Reading the interface of a minibinder for a bacterial PadR domain

A tyrosine stood out at this site, sitting beside a tryptophan at the start of a target helix, with loops and a patch of mixed charges nearby. The target was a bacterial transcription regulator PadR N-terminal domain-containing protein, and the binder was a helical chain of 90 residues. All structures and binding changes here came from computer prediction, and none was measured at the bench.

Target sequence: MSELSALEAALLQIVNEGRGEYSWYAIVSHLSDMDVPRDPDAMVALKELARCGLLRRHVNPGSPQDKWEITSIGLEALQRRLADEDK

Starting binder: PPARISRAAAEALIRRFRRRFRPMARQADRVLERLRRGGSGPDATVSVEDVMSLAFKEAYELPDDAASEADRALRRLLDELRRAARRARR

In silico complex, binder last:
């Protein structure tokens, strides 16, 4: 059922809005504008979402900035969460 | 929006971070090496976003039991870099 924490859902939403172009810096900057608890810390949550296949980290050799992309599995989980909130 | 500071100022702040937060000392050294190698560009300034992106890339490799403390330390470093960049921006 609902497996996403509020932090995890916010991260998925932010990364989705970034369309694969957000670095960690951009993600946490957007997160700081939201009223979401930061427990567990954002780095822990990002690593877990990537481990579970909901996000993917792209390493760009020509840039210090790794970019984050939502996967199809991640998008489905986010959409399911949003549908459940309507109930 | 991306803020910029001199490479020298960024290196000084990373060296201070290295001294004060020992669990990331090796990571801080790798960030310093990267800044010296030309990720800084020829104008001798660097963006706060790039510095923090390098620091995050290094911290990402830490085991999970260090990740919480590292995240908090990186947020303090970001605050220091932003303050330094704001002063330099004037």
């Amino acid at each position: 059922m609902s497996e996403l924490s509020a932090l995890e859902a916010a991260l998925l939403q932010i990364v989705n809005e970034g369309r694969g172009e957000y670095s960690w810096y951009a993600i946490v900057s957007h997160l700081s504008d939201m009223d979401v608890p930061r427990d567990p810390d954002a780095m822990v949550a990002l690593k877990e979402l990537a481990r579970c296949g909901l996000l993917r980290r792209h390493v760009n050799p020509g840039s210090p900035q790794d970019k984050w992309e939502i996967t199809s599995i991640g998008l489905e989980a986010l959409q399911r969460r949003l549908a459940d909130e309507d109930k | 929006p991306p803020a910029r500071i001199s490479r020298a100022a960024a290196e000084a702040l990373i060296r201070r971070f290295r001294r004060r937060f020992r669990p990331m000392a090796r990571q801080a050294d790798r960030v310093l090496e990267r800044l010296r190698r030309g990720g800084s560009g020829p104008d001798a300034t660097v963006s706060v976003e790039d510095v923090m992106s390098l620091a995050f890339k290094e911290a990402y490799e830490l085991p999970d039991d260090a990740a919480s403390e590292a995240d908090r330390a990186l947020r303090r470093l970001l605050d220091e870099l932003r303050r330094a960049a704001r002063r330099a921006r004037r």

The binder's third and fourth helices faced that tyrosine, the target's Tyr25, and its surroundings. Each design made one change to the parent, meaning the best sequence up to that point.

Design 1. Changing serine 53 to histidine, in the third helix, was predicted to weaken binding. Serine had rested against the target's Pro64 and Gln65. Histidine kept those contacts, reached Tyr25 and hydrogen bonded to Ser23, while the binder's Glu49 stopped packing on Gln65. The ring may have been too bulky for the space.

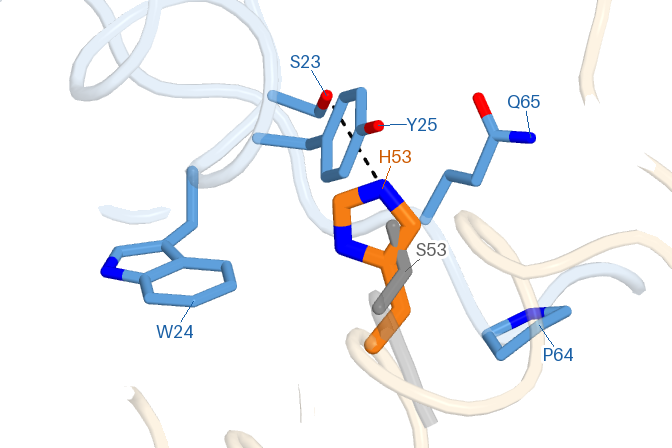
Serine 53 (gray) to histidine (orange), with the target's Ser23, Tyr25, Pro64 and Gln65 in blue. These views use one predicted model apiece and draw its polar contacts as dashes; the description keeps to bonds found in a majority of the models.

Design 2. Arginine 34 to valine, in the second helix, left predicted affinity about the same. Arginine had only grazed the target's loop at Pro61, Ser63 and Pro64, so there was probably little to lose when valine fell short of it.

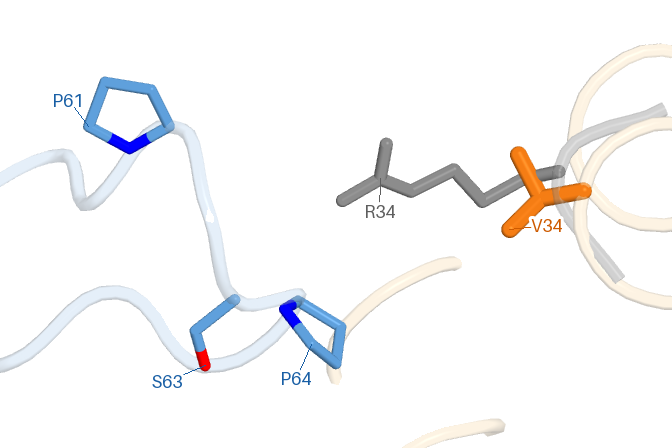
Arginine 34 to valine, with the target's Pro61, Ser63 and Pro64.

Design 3. With arginine 82 changed to tyrosine, in the fourth helix, predicted binding was weaker. Arginine had hydrogen bonded to the target's Tyr25 and Ser29, whereas tyrosine found no lasting contact. A stiff, neutral ring seemed a poor substitute for a flexible, positive side chain.

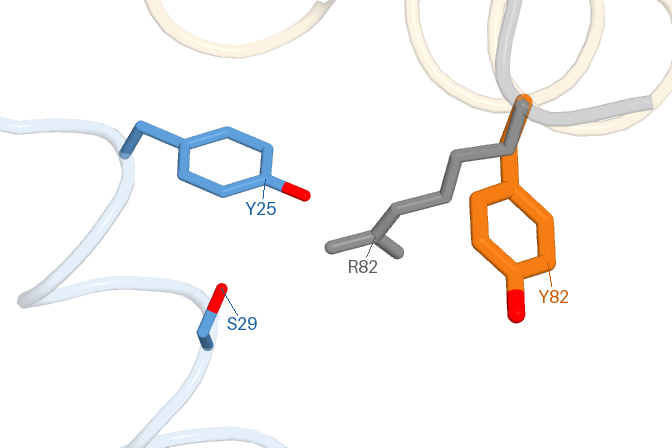
Arginine 82 to tyrosine, with the target's Tyr25 and Ser29.

Design 4. Aspartate 71 to glutamate, also in the fourth helix, made little difference to predicted affinity. Aspartate had packed on the target's Met43 and on Asp41, despite their like charges. The longer glutamate added packing on Pro40 and Ala42 and hydrogen bonded to the backbone of Ala42 and Met43. The binder's Arg72 lost its salt bridge to Asp41, however, so gains and losses may have cancelled.

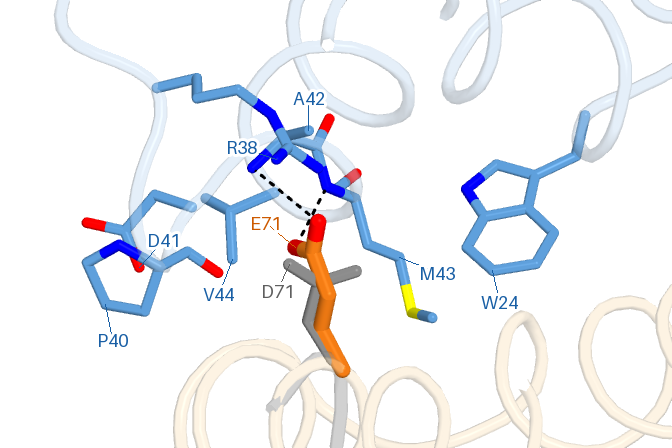
Aspartate 71 to glutamate, with the target's Pro40, Asp41, Ala42 and Met43.

Design 5. Predicted binding held steady when glutamate 61, at the end of the third helix, became aspartate. The shorter acid gave up a salt bridge to the target's Arg57, while the binder's Lys57 gained a hydrogen bond to the backbone of Asn60. The bridge was apparently dispensable, or the new bond made up for it.

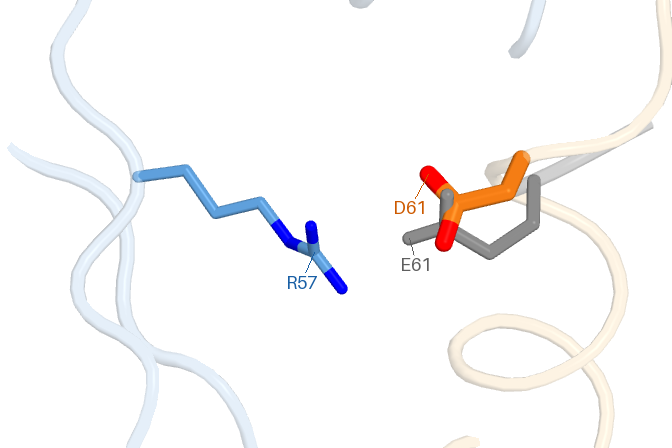
Glutamate 61 to aspartate, with the target's Arg57.

Design 6. Aspartate 64 to asparagine, early in the fourth helix, left predicted affinity essentially unchanged. Removing the charge broke a salt bridge with the target's Lys47, and asparagine merely brushed Lys47 and Val44. This ion pair seemed to contribute little, as is common where water competes for the charges.

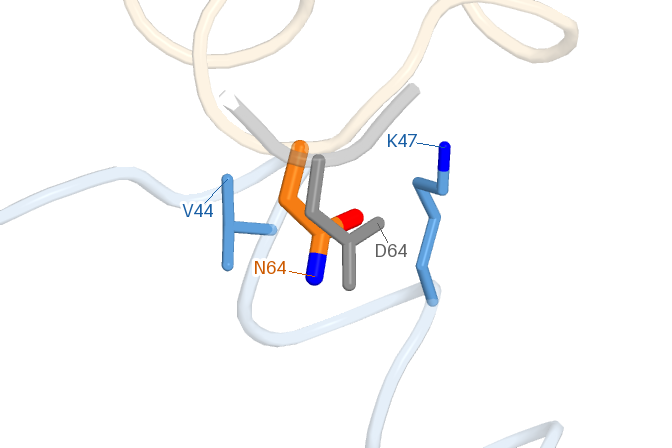
Aspartate 64 to asparagine, with the target's Val44 and Lys47.

Design 7. Changing serine 53 to aspartate was predicted to strengthen binding, and this design became the parent. Where serine had only packed on the target's Pro64 and Gln65, aspartate hydrogen bonded to Ser23 and to the backbone of Trp24 and Tyr25. The first turn of a helix exposes backbone NH groups, which suit a compact carboxylate and probably explain the gain. Nearby, the binder's Glu49 switched its hydrogen bond from Ser23 to Gln65, and Lys57 gained bonds to the backbone of the target's Asn60 and Ser63.

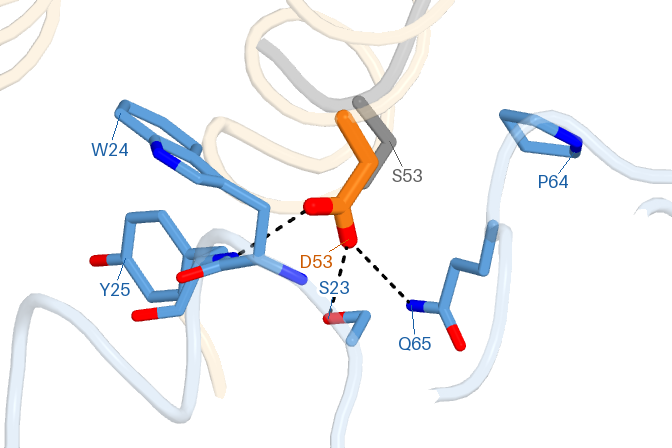
Serine 53 to aspartate, with the target's Ser23, Trp24, Tyr25 and Gln65.

Design 8. Predicted affinity fell sharply when tyrosine 60, in the third helix, became arginine. Tyrosine had lain against the target's Lys47, Arg57 and Trp68, with its backbone hydrogen bonded to Lys47. The arginine version gave no reliable binding geometry, so its contacts could not be read. Losing the ring and putting a positive charge between basic residues were both plausible causes.

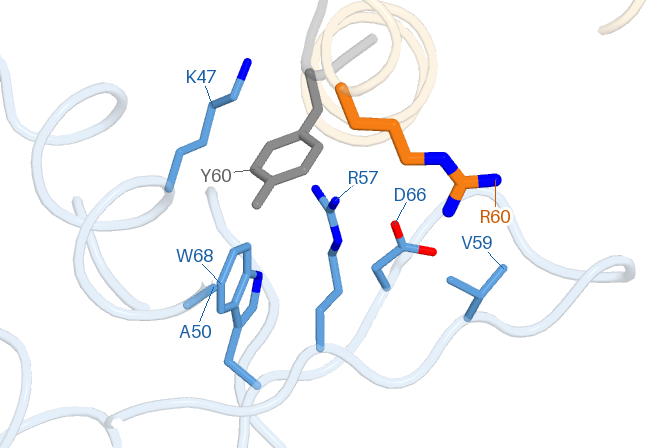
Tyrosine 60 to arginine, with the target's Lys47, Arg57 and Trp68.

Design 9. Aspartate 50 to glutamine, in the third helix, had no clear effect on predicted binding. Glutamine still packed on the target's Pro64 but dropped the hydrogen bond to Gln65, suggesting that neither that bond nor the charge was essential.

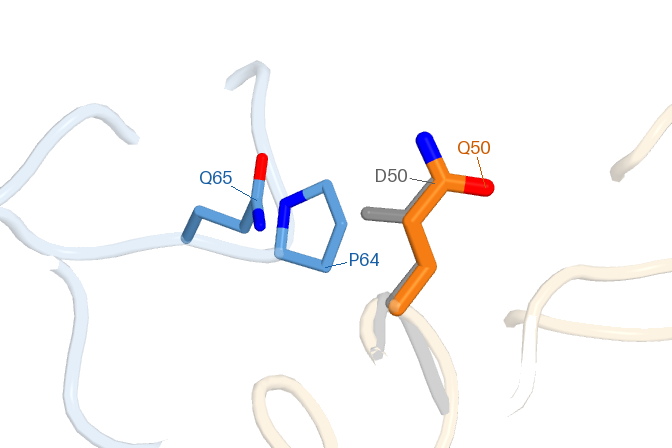
Aspartate 50 to glutamine, with the target's Pro64 and Gln65.

Design 10. With arginine 82 changed to lysine, predicted affinity stayed level. Lysine lost the hydrogen bonds to the target's Tyr25 and Ser29 and only skimmed Tyr25. Those bonds alone therefore could hardly explain design 3; positive charge or flexibility, which lysine kept, may have mattered more.

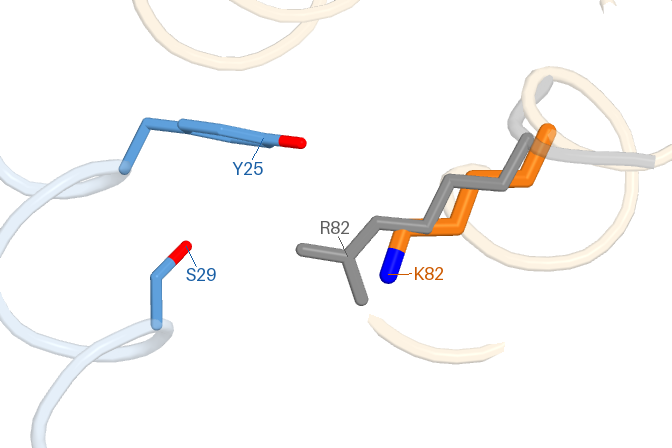
Arginine 82 to lysine, with the target's Tyr25 and Ser29.

Design 11. Lengthening aspartate 53 to glutamate was predicted to weaken binding. Glutamate still hydrogen bonded to the target's Ser23 and the Tyr25 backbone, and added packing on Trp24 and Pro64, but it lost the bond to the Trp24 backbone. With the charge unchanged, the likely problem was fit: an extra methylene placed the carboxylate less well at the start of the helix.

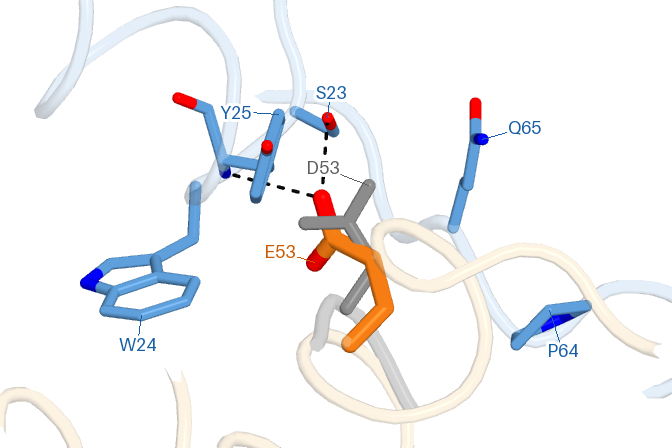
Aspartate 53 to glutamate, with the target's Ser23, Trp24, Tyr25 and Pro64.

Design 12. Glutamate 49 to valine, in the third helix, left predicted binding much as it was. Valine kept the packing on the target's Tyr25 but could not hydrogen bond to Gln65, while the binder's Asp71 picked up contacts from Pro40 to Ala42. A small nonpolar side chain seemed sufficient here.

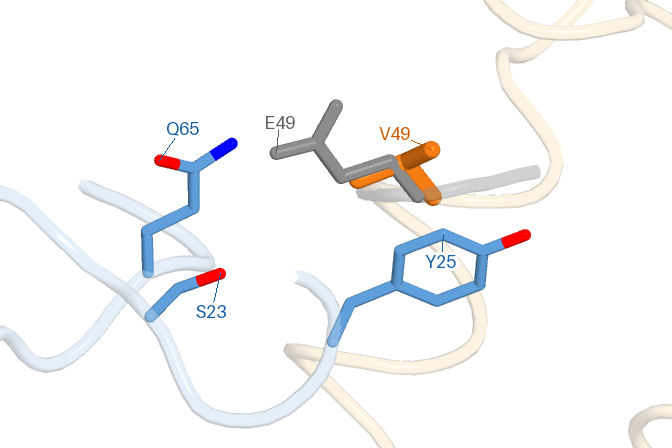
Glutamate 49 to valine, with the target's Tyr25 and Gln65.

Design 13. Predicted affinity hardly moved when phenylalanine 56, in the middle of the third helix, became isoleucine. Both packed on the target's Trp24 and Met43, though only phenylalanine reached Trp68. Packing shifted elsewhere too, with the binder's Ala59 meeting Met43 as Ala67 and Ala70 left it. The patch apparently accepted a hydrophobic side chain without a ring.

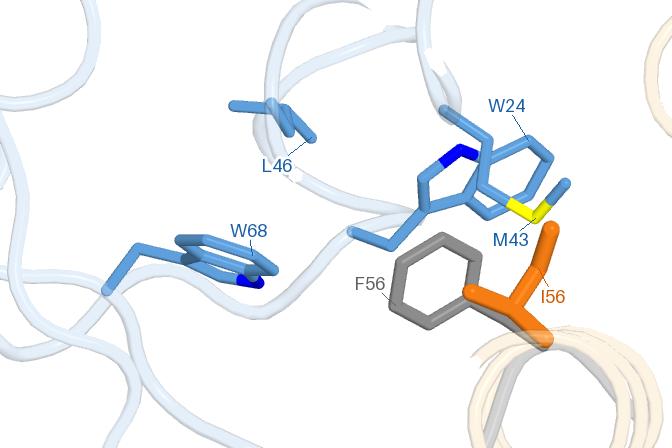
Phenylalanine 56 to isoleucine, with the target's Trp24, Met43 and Trp68.

Design 14. Aspartate 64 to serine gave about the same predicted affinity as the parent. The salt bridge to the target's Lys47 again dwindled to a faint contact, supporting the reading that this pair was optional.

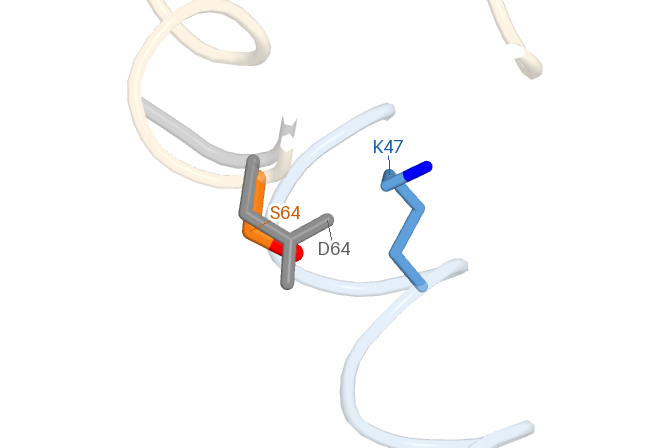
Aspartate 64 to serine, with the target's Lys47.

Design 15. With methionine 52 changed to histidine, in the third helix, predicted binding was stronger, and the change joined Asp53 in a new parent. Methionine had packed on the target's Trp24 and Tyr25; histidine packed only on Tyr25, and the binder's Phe56 gained contact with Leu46. Ring-to-ring packing or a better seated Phe56 may have helped, but the contacts did not settle why.

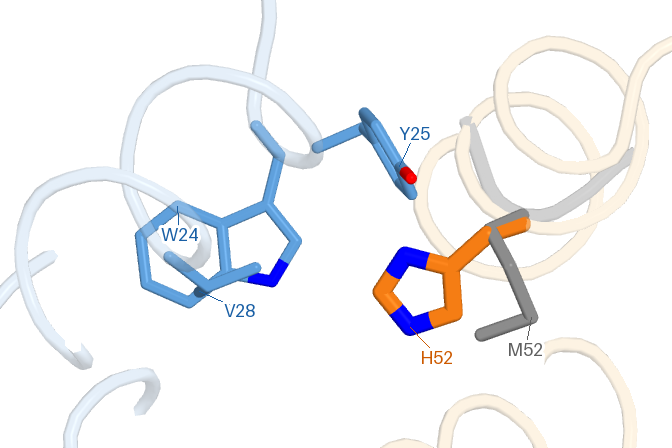
Methionine 52 to histidine, with the target's Trp24, Tyr25 and Val28.

Design 16. Alanine 9 to serine, in the first helix, did not noticeably alter predicted binding. Neither residue made a lasting contact with the target, so the added hydroxyl had no partner there.

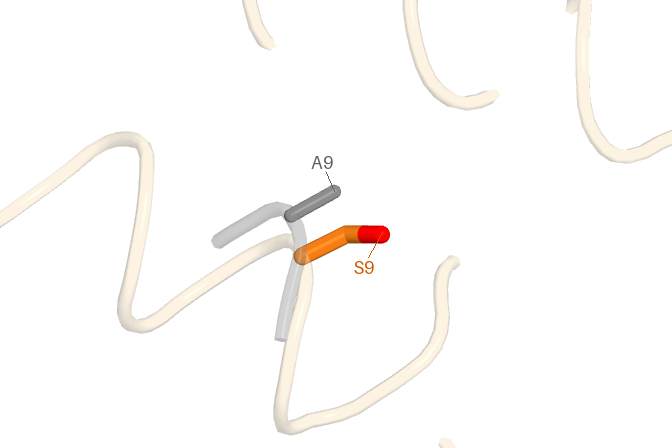
Alanine 9 to serine, with no target residue close enough to draw.

Design 17. Predicted affinity was lower after changing aspartate 71 to threonine. Threonine kept a hydrogen bond to the backbone of the target's Met43 but lost the packing on Asp41 and Met43, and the binder's Arg72 and Arg75 lost their salt bridges to Asp41. Although it removed a like-charge pairing, the branched, neutral residue seemed to unsettle a network in which either acid had worked.

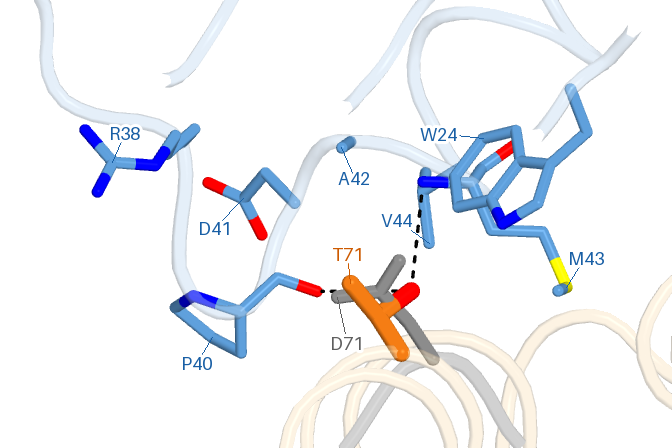
Aspartate 71 to threonine, with the target's Arg38, Asp41 and Met43.

The best overall was design 15, carrying serine 53 to aspartate and methionine 52 to histidine. Its predicted binding was far stronger than the starting binder's, and its interface was modelled with confidence.

Final binder: PPARISRAAAEALIRRFRRRFRPMARQADRVLERLRRGGSGPDATVSVEDVHDLAFKEAYELPDDAASEADRALRRLLDELRRAARRARR

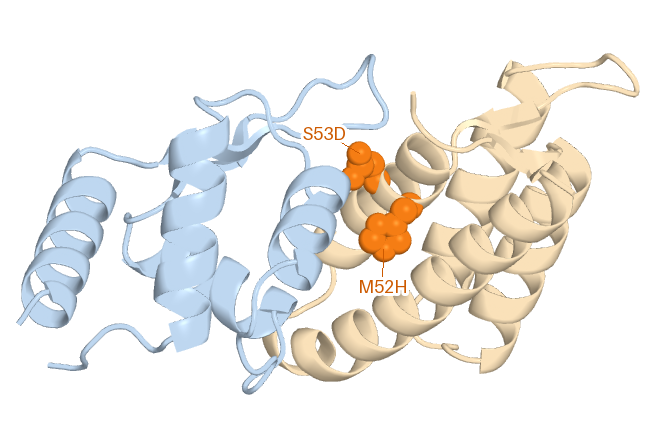
The final complex, with the target in pale blue, the binder in pale orange and the changed side chains as orange spheres.

The predictions favored a short acid at binder position 53, facing the target's Ser23 and the start of its Trp24–Tyr25 helix, and histidine at 52 against Tyr25. They also favored keeping tyrosine at 60 against Lys47, Arg57 and Trp68, an acid at 71 beside Met43, and a flexible, positive residue at 82. Either hydrophobic residue tested at 56 served against Trp24 and Met43, and the polar contacts from 49, 50, 61 and 64 could each be given up. The predictions argued against histidine or glutamate at 53, threonine at 71, tyrosine at 82 and, most strongly, arginine at 60.